# Side-chain replacements in a minibinder against dTTP/UTP pyrophosphatase

The target is dTTP/UTP pyrophosphatase from Clostridium novyi.

Target sequence: MKVILASASERRQELLKRIIDDFEIIVSDFDESTVKFNGDFSVYVQELAKGKAESVAKDIKEDAIVIGCDTIVAFNGKVLGKPKDETHAFNMLKALSGNVHSVYSGIAVLDTKNNNISTESVCTNVKFSTITNEKINKYISTKEPMDKAGAYGIQGLGGVFVEEINGDYYNVVGLPLNRLYKIFGDMGVNL

Starting binder sequence: SLRSLPKAEREEWGRQRLDEINPEYDRLIDDAERRGLSREAVLAVVMGAIEAADALAAFQRALN

This is the structural model for those sequences.
Amino acid sequence: MKVILASASERRQELLKRIIDDFEIIVSDFDESTVKFNGDFSVYVQELAKGKAESVAKDIKEDAIVIGCDTIVAFNGKVLGKPKDETHAFNMLKALSGNVHSVYSGIAVLDTKNNNISTESVCTNVKFSTITNEKINKYISTKEPMDKAGAYGIQGLGGVFVEEINGDYYNVVGLPLNRLYKIFGDMGVNL
Amino acid sequence: SLRSLPKAEREEWGRQRLDEINPEYDRLIDDAERRGLSREAVLAVVMGAIEAADALAAFQRALN
């Protein structure tokens, strides 16, 4: 059985190895701007994950399982994406400081044999401790925030900000392992 | 015009616009904290700064 991860994320690649011994990586060229946020975070991430999986799958000529995934930070009714500059990162971290935010991942698993696709979302709530402006600036100087939704990574140096989580930790890292494992089981994929 | 510039130069234009916008929001946030405004009021100004940066990025994408 051929498995393809439609993601360039090294974190997702490392996490997927805990479920699948061997898989290919084919980076999606899906235009994410074609998916509009309409206020429903769960639907939004599922559509993004679906688009990534379908974009890769359309060029696959053999039987394969294609996995798409997208992860966002949701706060105050808004999607917090990757920072545009260091001031944007600072303001994101200041907004999250001392508050609970949600991390949503969408998962899409597409079977090219029959073109069946399963999409689901996973939500984890994350509480930040109160963070001083000086500590925010020190974290930004590491550059770690700049390629992360919500300007932080729980697996890296940003882990010190996380006071509590309620939900799947691996969802916050970027691939919800438990839910993905269940999707494989439901599709009859033996691991 | 902006549309006639190469993409890299349009991106530099965008960074320059952020350099103009960011100090204004920094002053608003600092002022709100100095005046002792509520946590919710300070958050509202911070969210405004985030939204302004996102809106500028969306405008730049529409030019491409």
């Amino acid at each position: 059985m051929k498995v393809i991860l439609a993601s360039a994320s090294e974190r997702r690649q490392e996490l997927l190895k805990r479920i699948i011994d061997d898989f290919e990586i084919i980076v999606s060229d899906f235009d994410e701007s074609t998916v509009k946020f309409n206020g429903d975070f769960s639907v939004y991430v599922q559509e993004l994950a679906k688009g990534k999986a379908e974009s890769v799958a359309k060029d696959i000529k053999e039987d394969a399982i294609v996995i798409g995934c997208d992860t966002i930070v949701a706060f105050n009714g808004k999607v917090l994406g990757k920072p545009k500059d260091e001031t944007h990162a600072f303001n994101m971290l200041k907004a999250l400081s001392g508050n609970v935010h949600s991390v949503y991942s969408g998962i899409a698993v597409l079977d090219t044999k029959n073109n069946n696709i399963s999409t689901e979302s996973v939500c984890t709530n994350v509480k930040f401790s109160t963070i001083t402006n000086e500590k925010i600036n020190k974290y930004i100087s590491t550059k770690e925030p700049m390629d992360k939704a919500g300007a932080y990574g729980i697996q890296g140096l940003g882990g010190v900000f996380v006071e509590e989580i309620n939900g799947d930790y691996y969802n916050v890292v970027g691939l919800p392992l438990n839910r993905l494992y269940k999707i494989f089981g439901d599709m009859g994929v033996n691991l | 015009s902006l549309r006639s510039l190469p993409k890299a130069e349009r991106e530099e234009w965008g960074r320059q616009r952020l350099d103009e916008i960011n100090p204004e929001y920094d002053r608003l946030i600092d002022d709100a904290e100095r005046r002792g405004l509520s946590r919710e009021a300070v958050l509202a100004v911070v969210m405004g700064a985030i939204e302004a940066a996102d809106a500028l990025a969306a405008f730049q994408r529409a030019l491409n």

Every structure and every gain or loss described here is computed rather than measured.

## Round 1: G14A + D26T

With G14A + D26T, the binder is predicted to bind far worse than the starting design, which remains the current lead. Both positions lie in its first helix, where G14 makes no lasting contact and D26 only grazes target T87. The variant cannot be placed reliably on the target, a loss these sparse contacts do not explain.

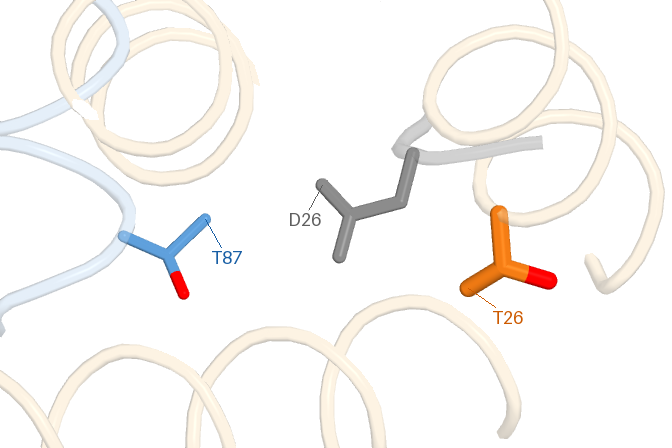
D26T near target T87, overlaid on the earlier pose, with the old side chain gray, the new one orange and target residues blue. Throughout, dashed lines are the polar contacts of just the one model drawn; the description keeps to bonds found in a majority of the models.

## Round 2: V46T + A49W

V46T + A49W lowers predicted affinity sharply. In the binder's second helix, V46 rests against N91, K94 and A95 of a target helix, while A49 brushes N91. No dependable binding mode remains. Threonine may bring an unsatisfied hydroxyl into a close-packed site, or tryptophan may be too bulky.

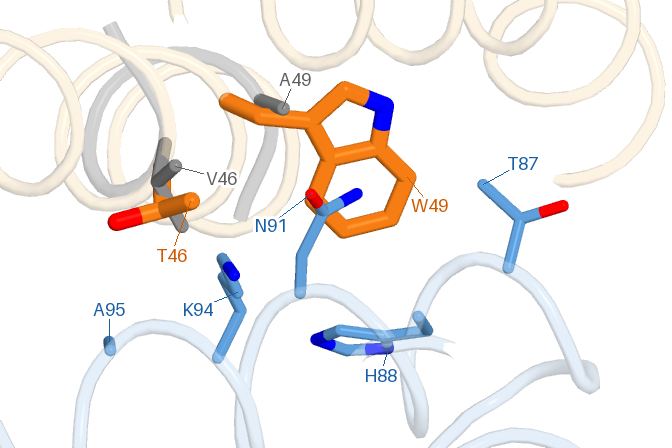
V46T + A49W with target T87, H88, N91, K94 and A95.

## Round 3: R39S + E51K

R39S + E51K is predicted to be very harmful. On the second helix, binder R39 skims target S97, G98 and N99, whereas E51 lies against the loop residue K78 and forms a salt bridge with it. Lysine would turn that attraction into repulsion, which could explain the variant's uncertain placement, although R39S may contribute.

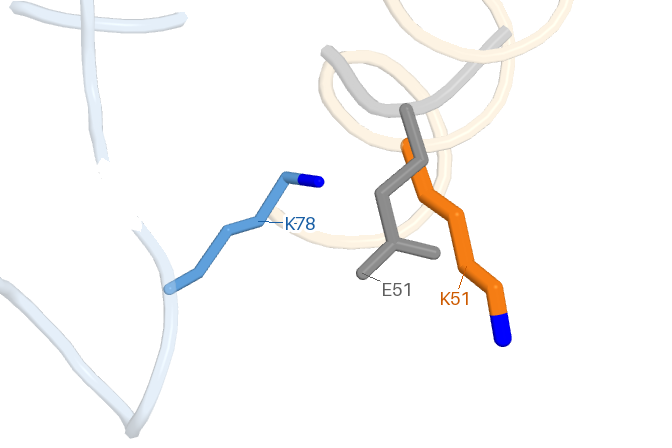
E51K beside target K78.

## Round 4: L43I + V46A

Predicted affinity falls steeply with L43I + V46A. Binder L43, in the second helix, contacts target F75 and A95, and V46 shares the A95 surface. Isoleucine branches closer to the backbone than leucine, and alanine is smaller than valine. Either could loosen this hydrophobic patch, and the variant has no well-defined position on the target.

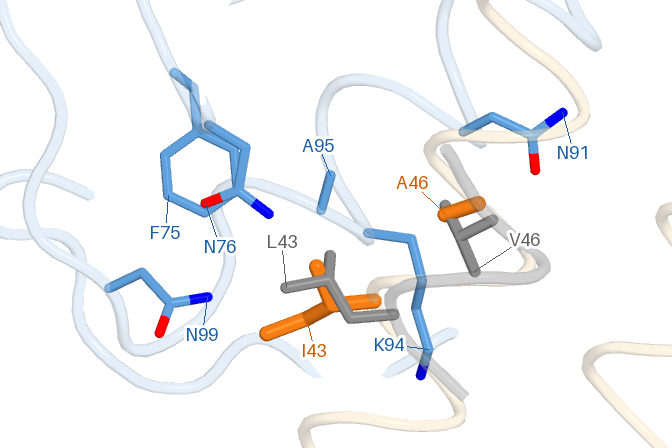
L43I + V46A with target F75, N91, K94 and A95.

## Round 5: I50L + A53L

The binder carrying I50L + A53L is predicted to bind much worse. Its I50 sits against target H88, N91 and M92, and A53 meets H88 from the next helical turn. The modelled complex becomes unreliable. Both replacements keep the surface hydrophobic, suggesting a problem of shape or crowding around H88.

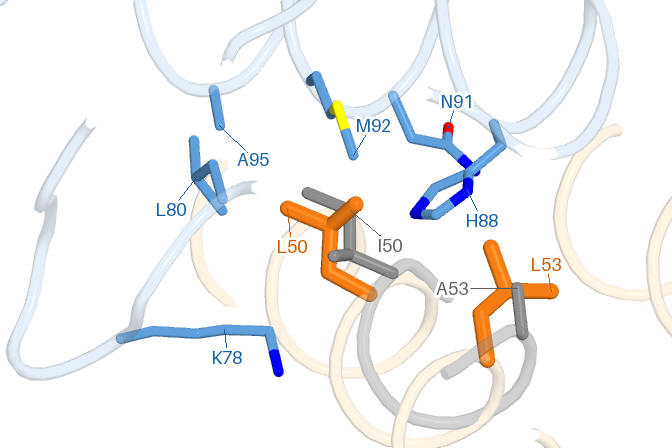
I50L + A53L with target H88, N91 and M92.

## Round 6: E33Q + R39T

E33Q + R39T brings a large drop in predicted affinity, and no convincing complex forms. Binder E33 reaches from the first helix to make a salt bridge with target K94. Glutamine keeps its size but not its charge, a plausible cost, though the shortening of binder R39 near target S97 cannot be cleared of blame.

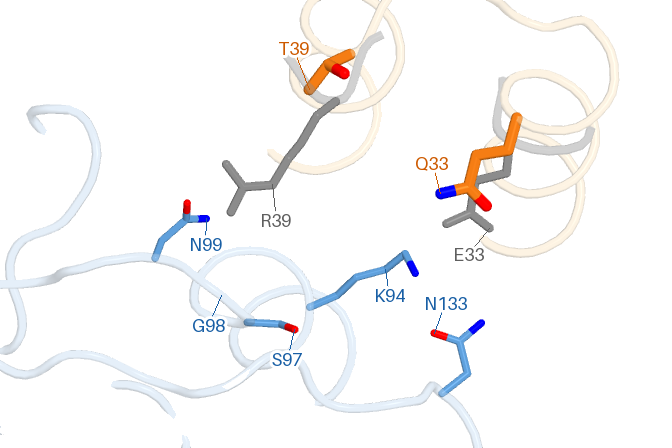
E33Q + R39T overlaid on the earlier pose, with target K94, S97, G98 and N99.

## Round 7: M47N + I50S

M47N + I50S is predicted to weaken binding greatly. Binder M47 extends from the second helix across target F75, N76 and K78, next to the surface covered by I50. Short polar side chains would bury much less of this region, which probably accounts for the lack of a settled binding mode.

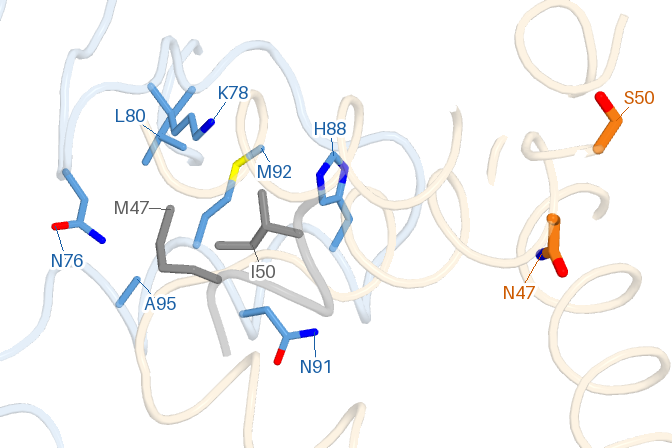
M47N + I50S overlaid on the earlier pose, with target N76, K78, H88, N91 and M92.

## Round 8: A49P + A53F

For A49P + A53F, the prediction is again far worse binding, with no trustworthy placement. The binder's alanines lie beside target N91 and H88, respectively. Proline lacks the backbone NH needed for helical hydrogen bonding and may distort the second helix, while phenylalanine may crowd H88. The starting design is still the current lead.

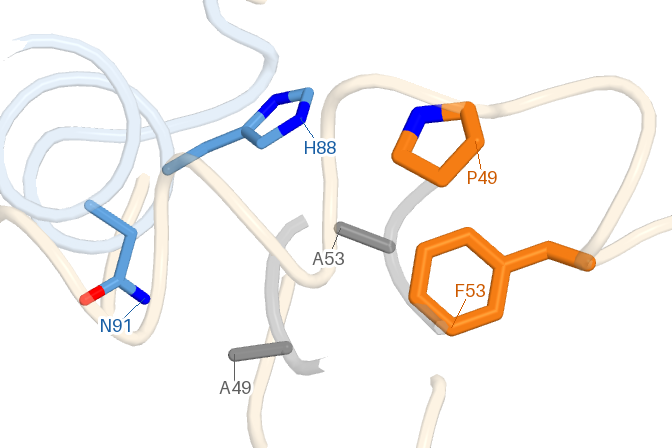
A49P + A53F overlaid on the earlier pose, with target H88 and N91.

## Round 9: G14A + A53V

Predicted affinity rises with G14A + A53V, and this variant becomes the current lead. Binder A53 touches only target H88, whereas V53 also reaches K84, suggesting that a compact hydrophobic side chain fills spare room. A14, like the glycine, makes no persistent contact, but it could stabilize the first helix. Neither replacement can be credited alone.

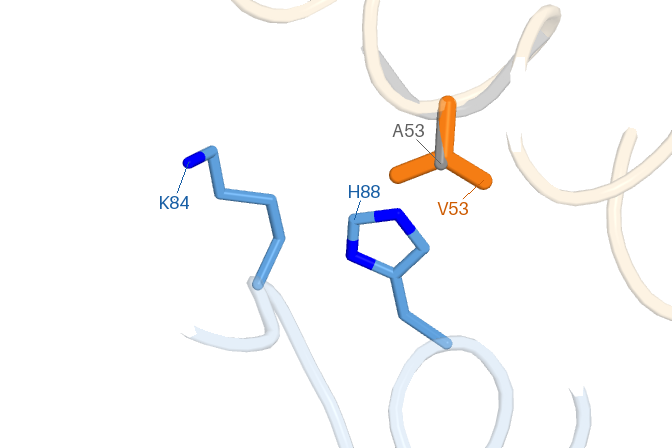
A53V with target K84 and H88.

## Round 10: M47Q + E51L

M47Q + E51L is predicted to bind far worse than the new lead. In that lead, binder M47 covers target F75, N76 and K78, and E51 rests against K78, though without a salt bridge. The variant's placement is unresolved. Glutamine may be too polar beside F75, and leucine removes a negative charge near the lysine.

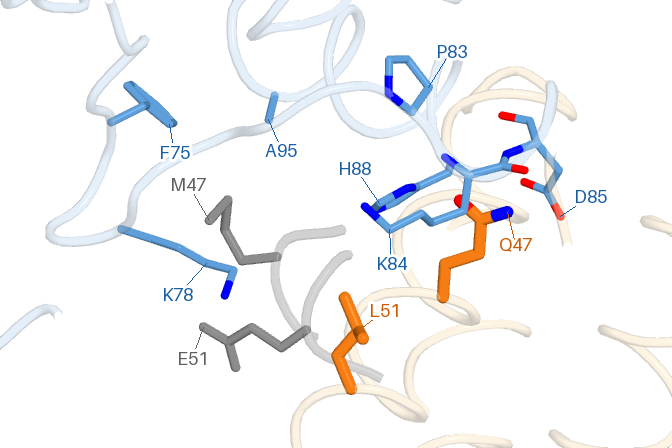
M47Q + E51L overlaid on the earlier pose, with target F75, K78 and H88.

## Round 11: E33R + A49R

A severe loss of affinity is predicted for E33R + A49R. The binder gives up the E33 salt bridge to target K94 and gains a long cationic side chain where A49 lightly touches N91. Repulsion from K94, crowding or both could explain why no reliable complex emerges.

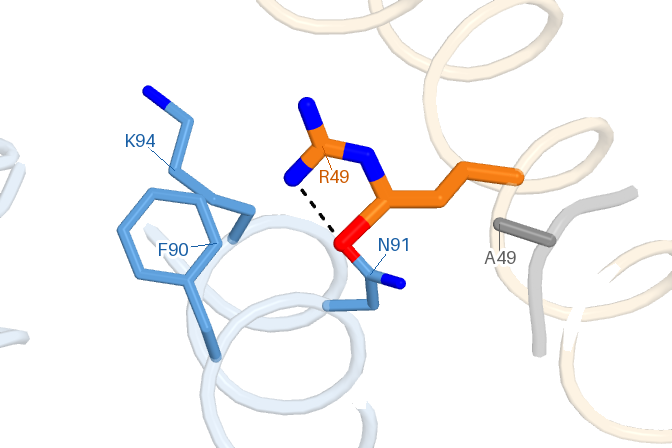
A49R with target F90, N91 and K94.

## Round 12: I29R + D54W

I29R + D54W is predicted to be strongly harmful. Binder I29, in the first helix, grazes target N91 and K94, while D54, in the second, hydrogen-bonds to H88. Arginine puts positive charge near K94, and tryptophan exchanges the carboxylate for a bulky ring. Either may underlie the loss of a defined binding mode.

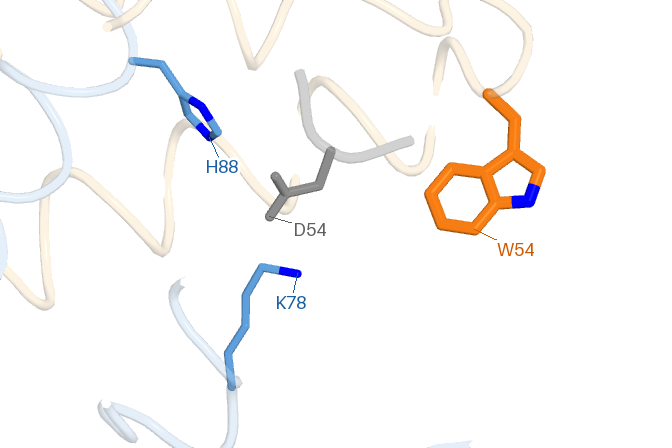
D54W overlaid on the earlier pose, with target K78 and H88.

## Round 13: D26T + L37E

With D26T + L37E, the binder is predicted to bind better, and both replacements join G14A + A53V in the current lead. T26 grazes target T87 just as the aspartate does, and position 37, in the binder's loop, makes no lasting contact before or after. Elsewhere, binder I29 now settles against target K94, so the benefit may be indirect, perhaps a small shift of the first helix. Glutamate may also suit the loop better than leucine.

This lead contains both replacements from round 1, so their effect appears to depend on the surrounding sequence.

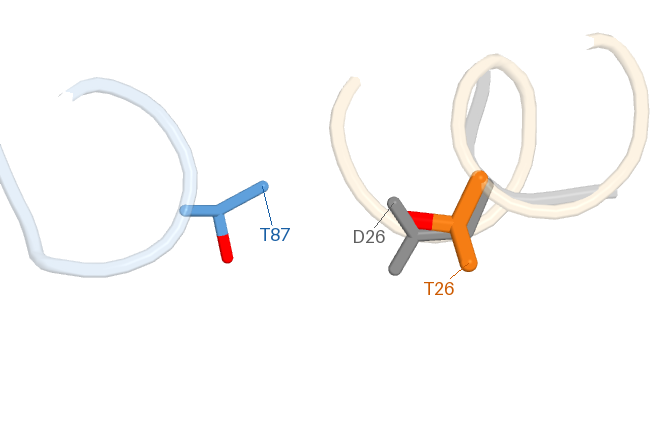
D26T beside target T87.

## Round 14: L18M + I29D

Predicted affinity drops markedly with L18M + I29D. On the binder's first helix, L18 has only a glancing contact with target D85, while I29 now lies against K94. No secure placement survives. Aspartate complements lysine in charge but may be a poor substitute for hydrophobic contact with its long side chain; L18M could also contribute.

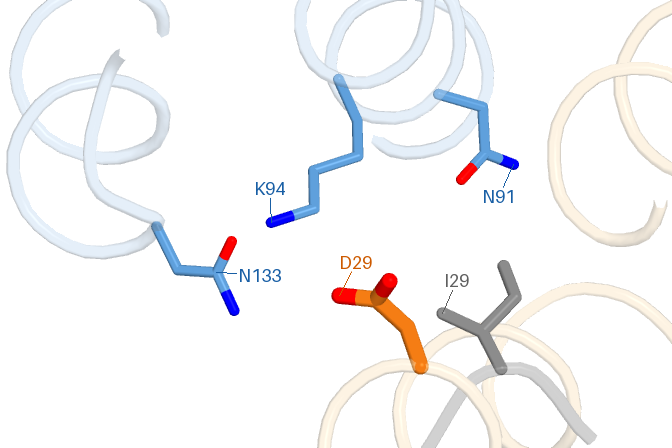
I29D with target N91, K94 and N133.

## Round 15: E33T + E51A

E33T + E51A is predicted to bind much worse, leaving the current lead unchanged. In that lead, binder E33 and E51 form salt bridges with target K94 and K78, respectively. Short neutral side chains can supply neither, a likely reason that the variant has no dependable pose.

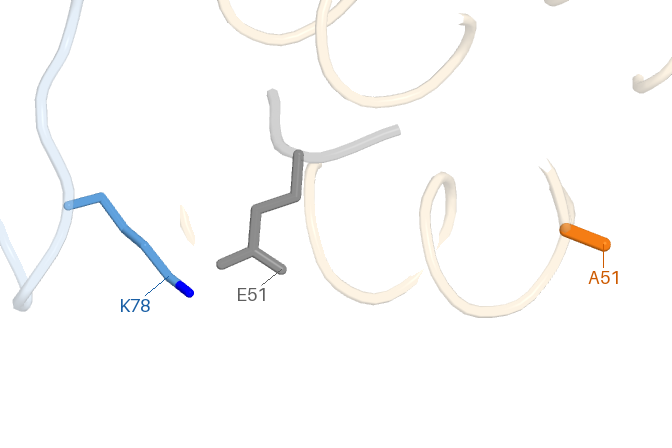
E51A overlaid on the earlier pose, with target K78.

## The resulting design

The best design overall is the lead from round 13, carrying G14A + D26T + L37E + A53V. Its interface is modelled with confidence, and it is predicted to bind far better than the starting design.

Final binder sequence: SLRSLPKAEREEWARQRLDEINPEYTRLIDDAERRGESREAVLAVVMGAIEAVDALAAFQRALN

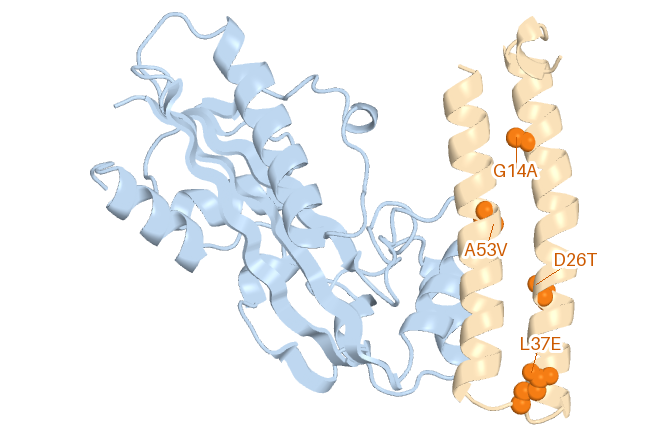
The whole final complex, with the target pale blue, the binder pale orange and side chains that differ from the start as orange spheres.

## What the target asks of a binder

The predictions favor a hydrophobic face on the binder's second helix, with L43 and M47 against target F75, V46 against N91, K94 and A95, and I50 against H88, N91 and M92. Compact valine suits position 53, between target K84 and H88, and alanine appears adequate at 49. From the first helix, I29 adds hydrophobic contact with K94.

Around this face, the models favor binder glutamates at 33 and 51 for target K94 and K78, D54 to hydrogen-bond with H88, and N22 to hydrogen-bond with D85 and rest against T87. Binder A57 contacts target K84, while R61 places a like charge near that lysine, a possible liability that remains untested.

Because every replacement is tested in a pair, the cautions for single positions are inferences. The predictions argue against making the hydrophobic face smaller or more polar, reshaping L43 or I50, putting proline at 49 or bulky side chains at 49, 53 or 54, charging position 29, and removing or reversing the negative charges that face the target's K78 and K94.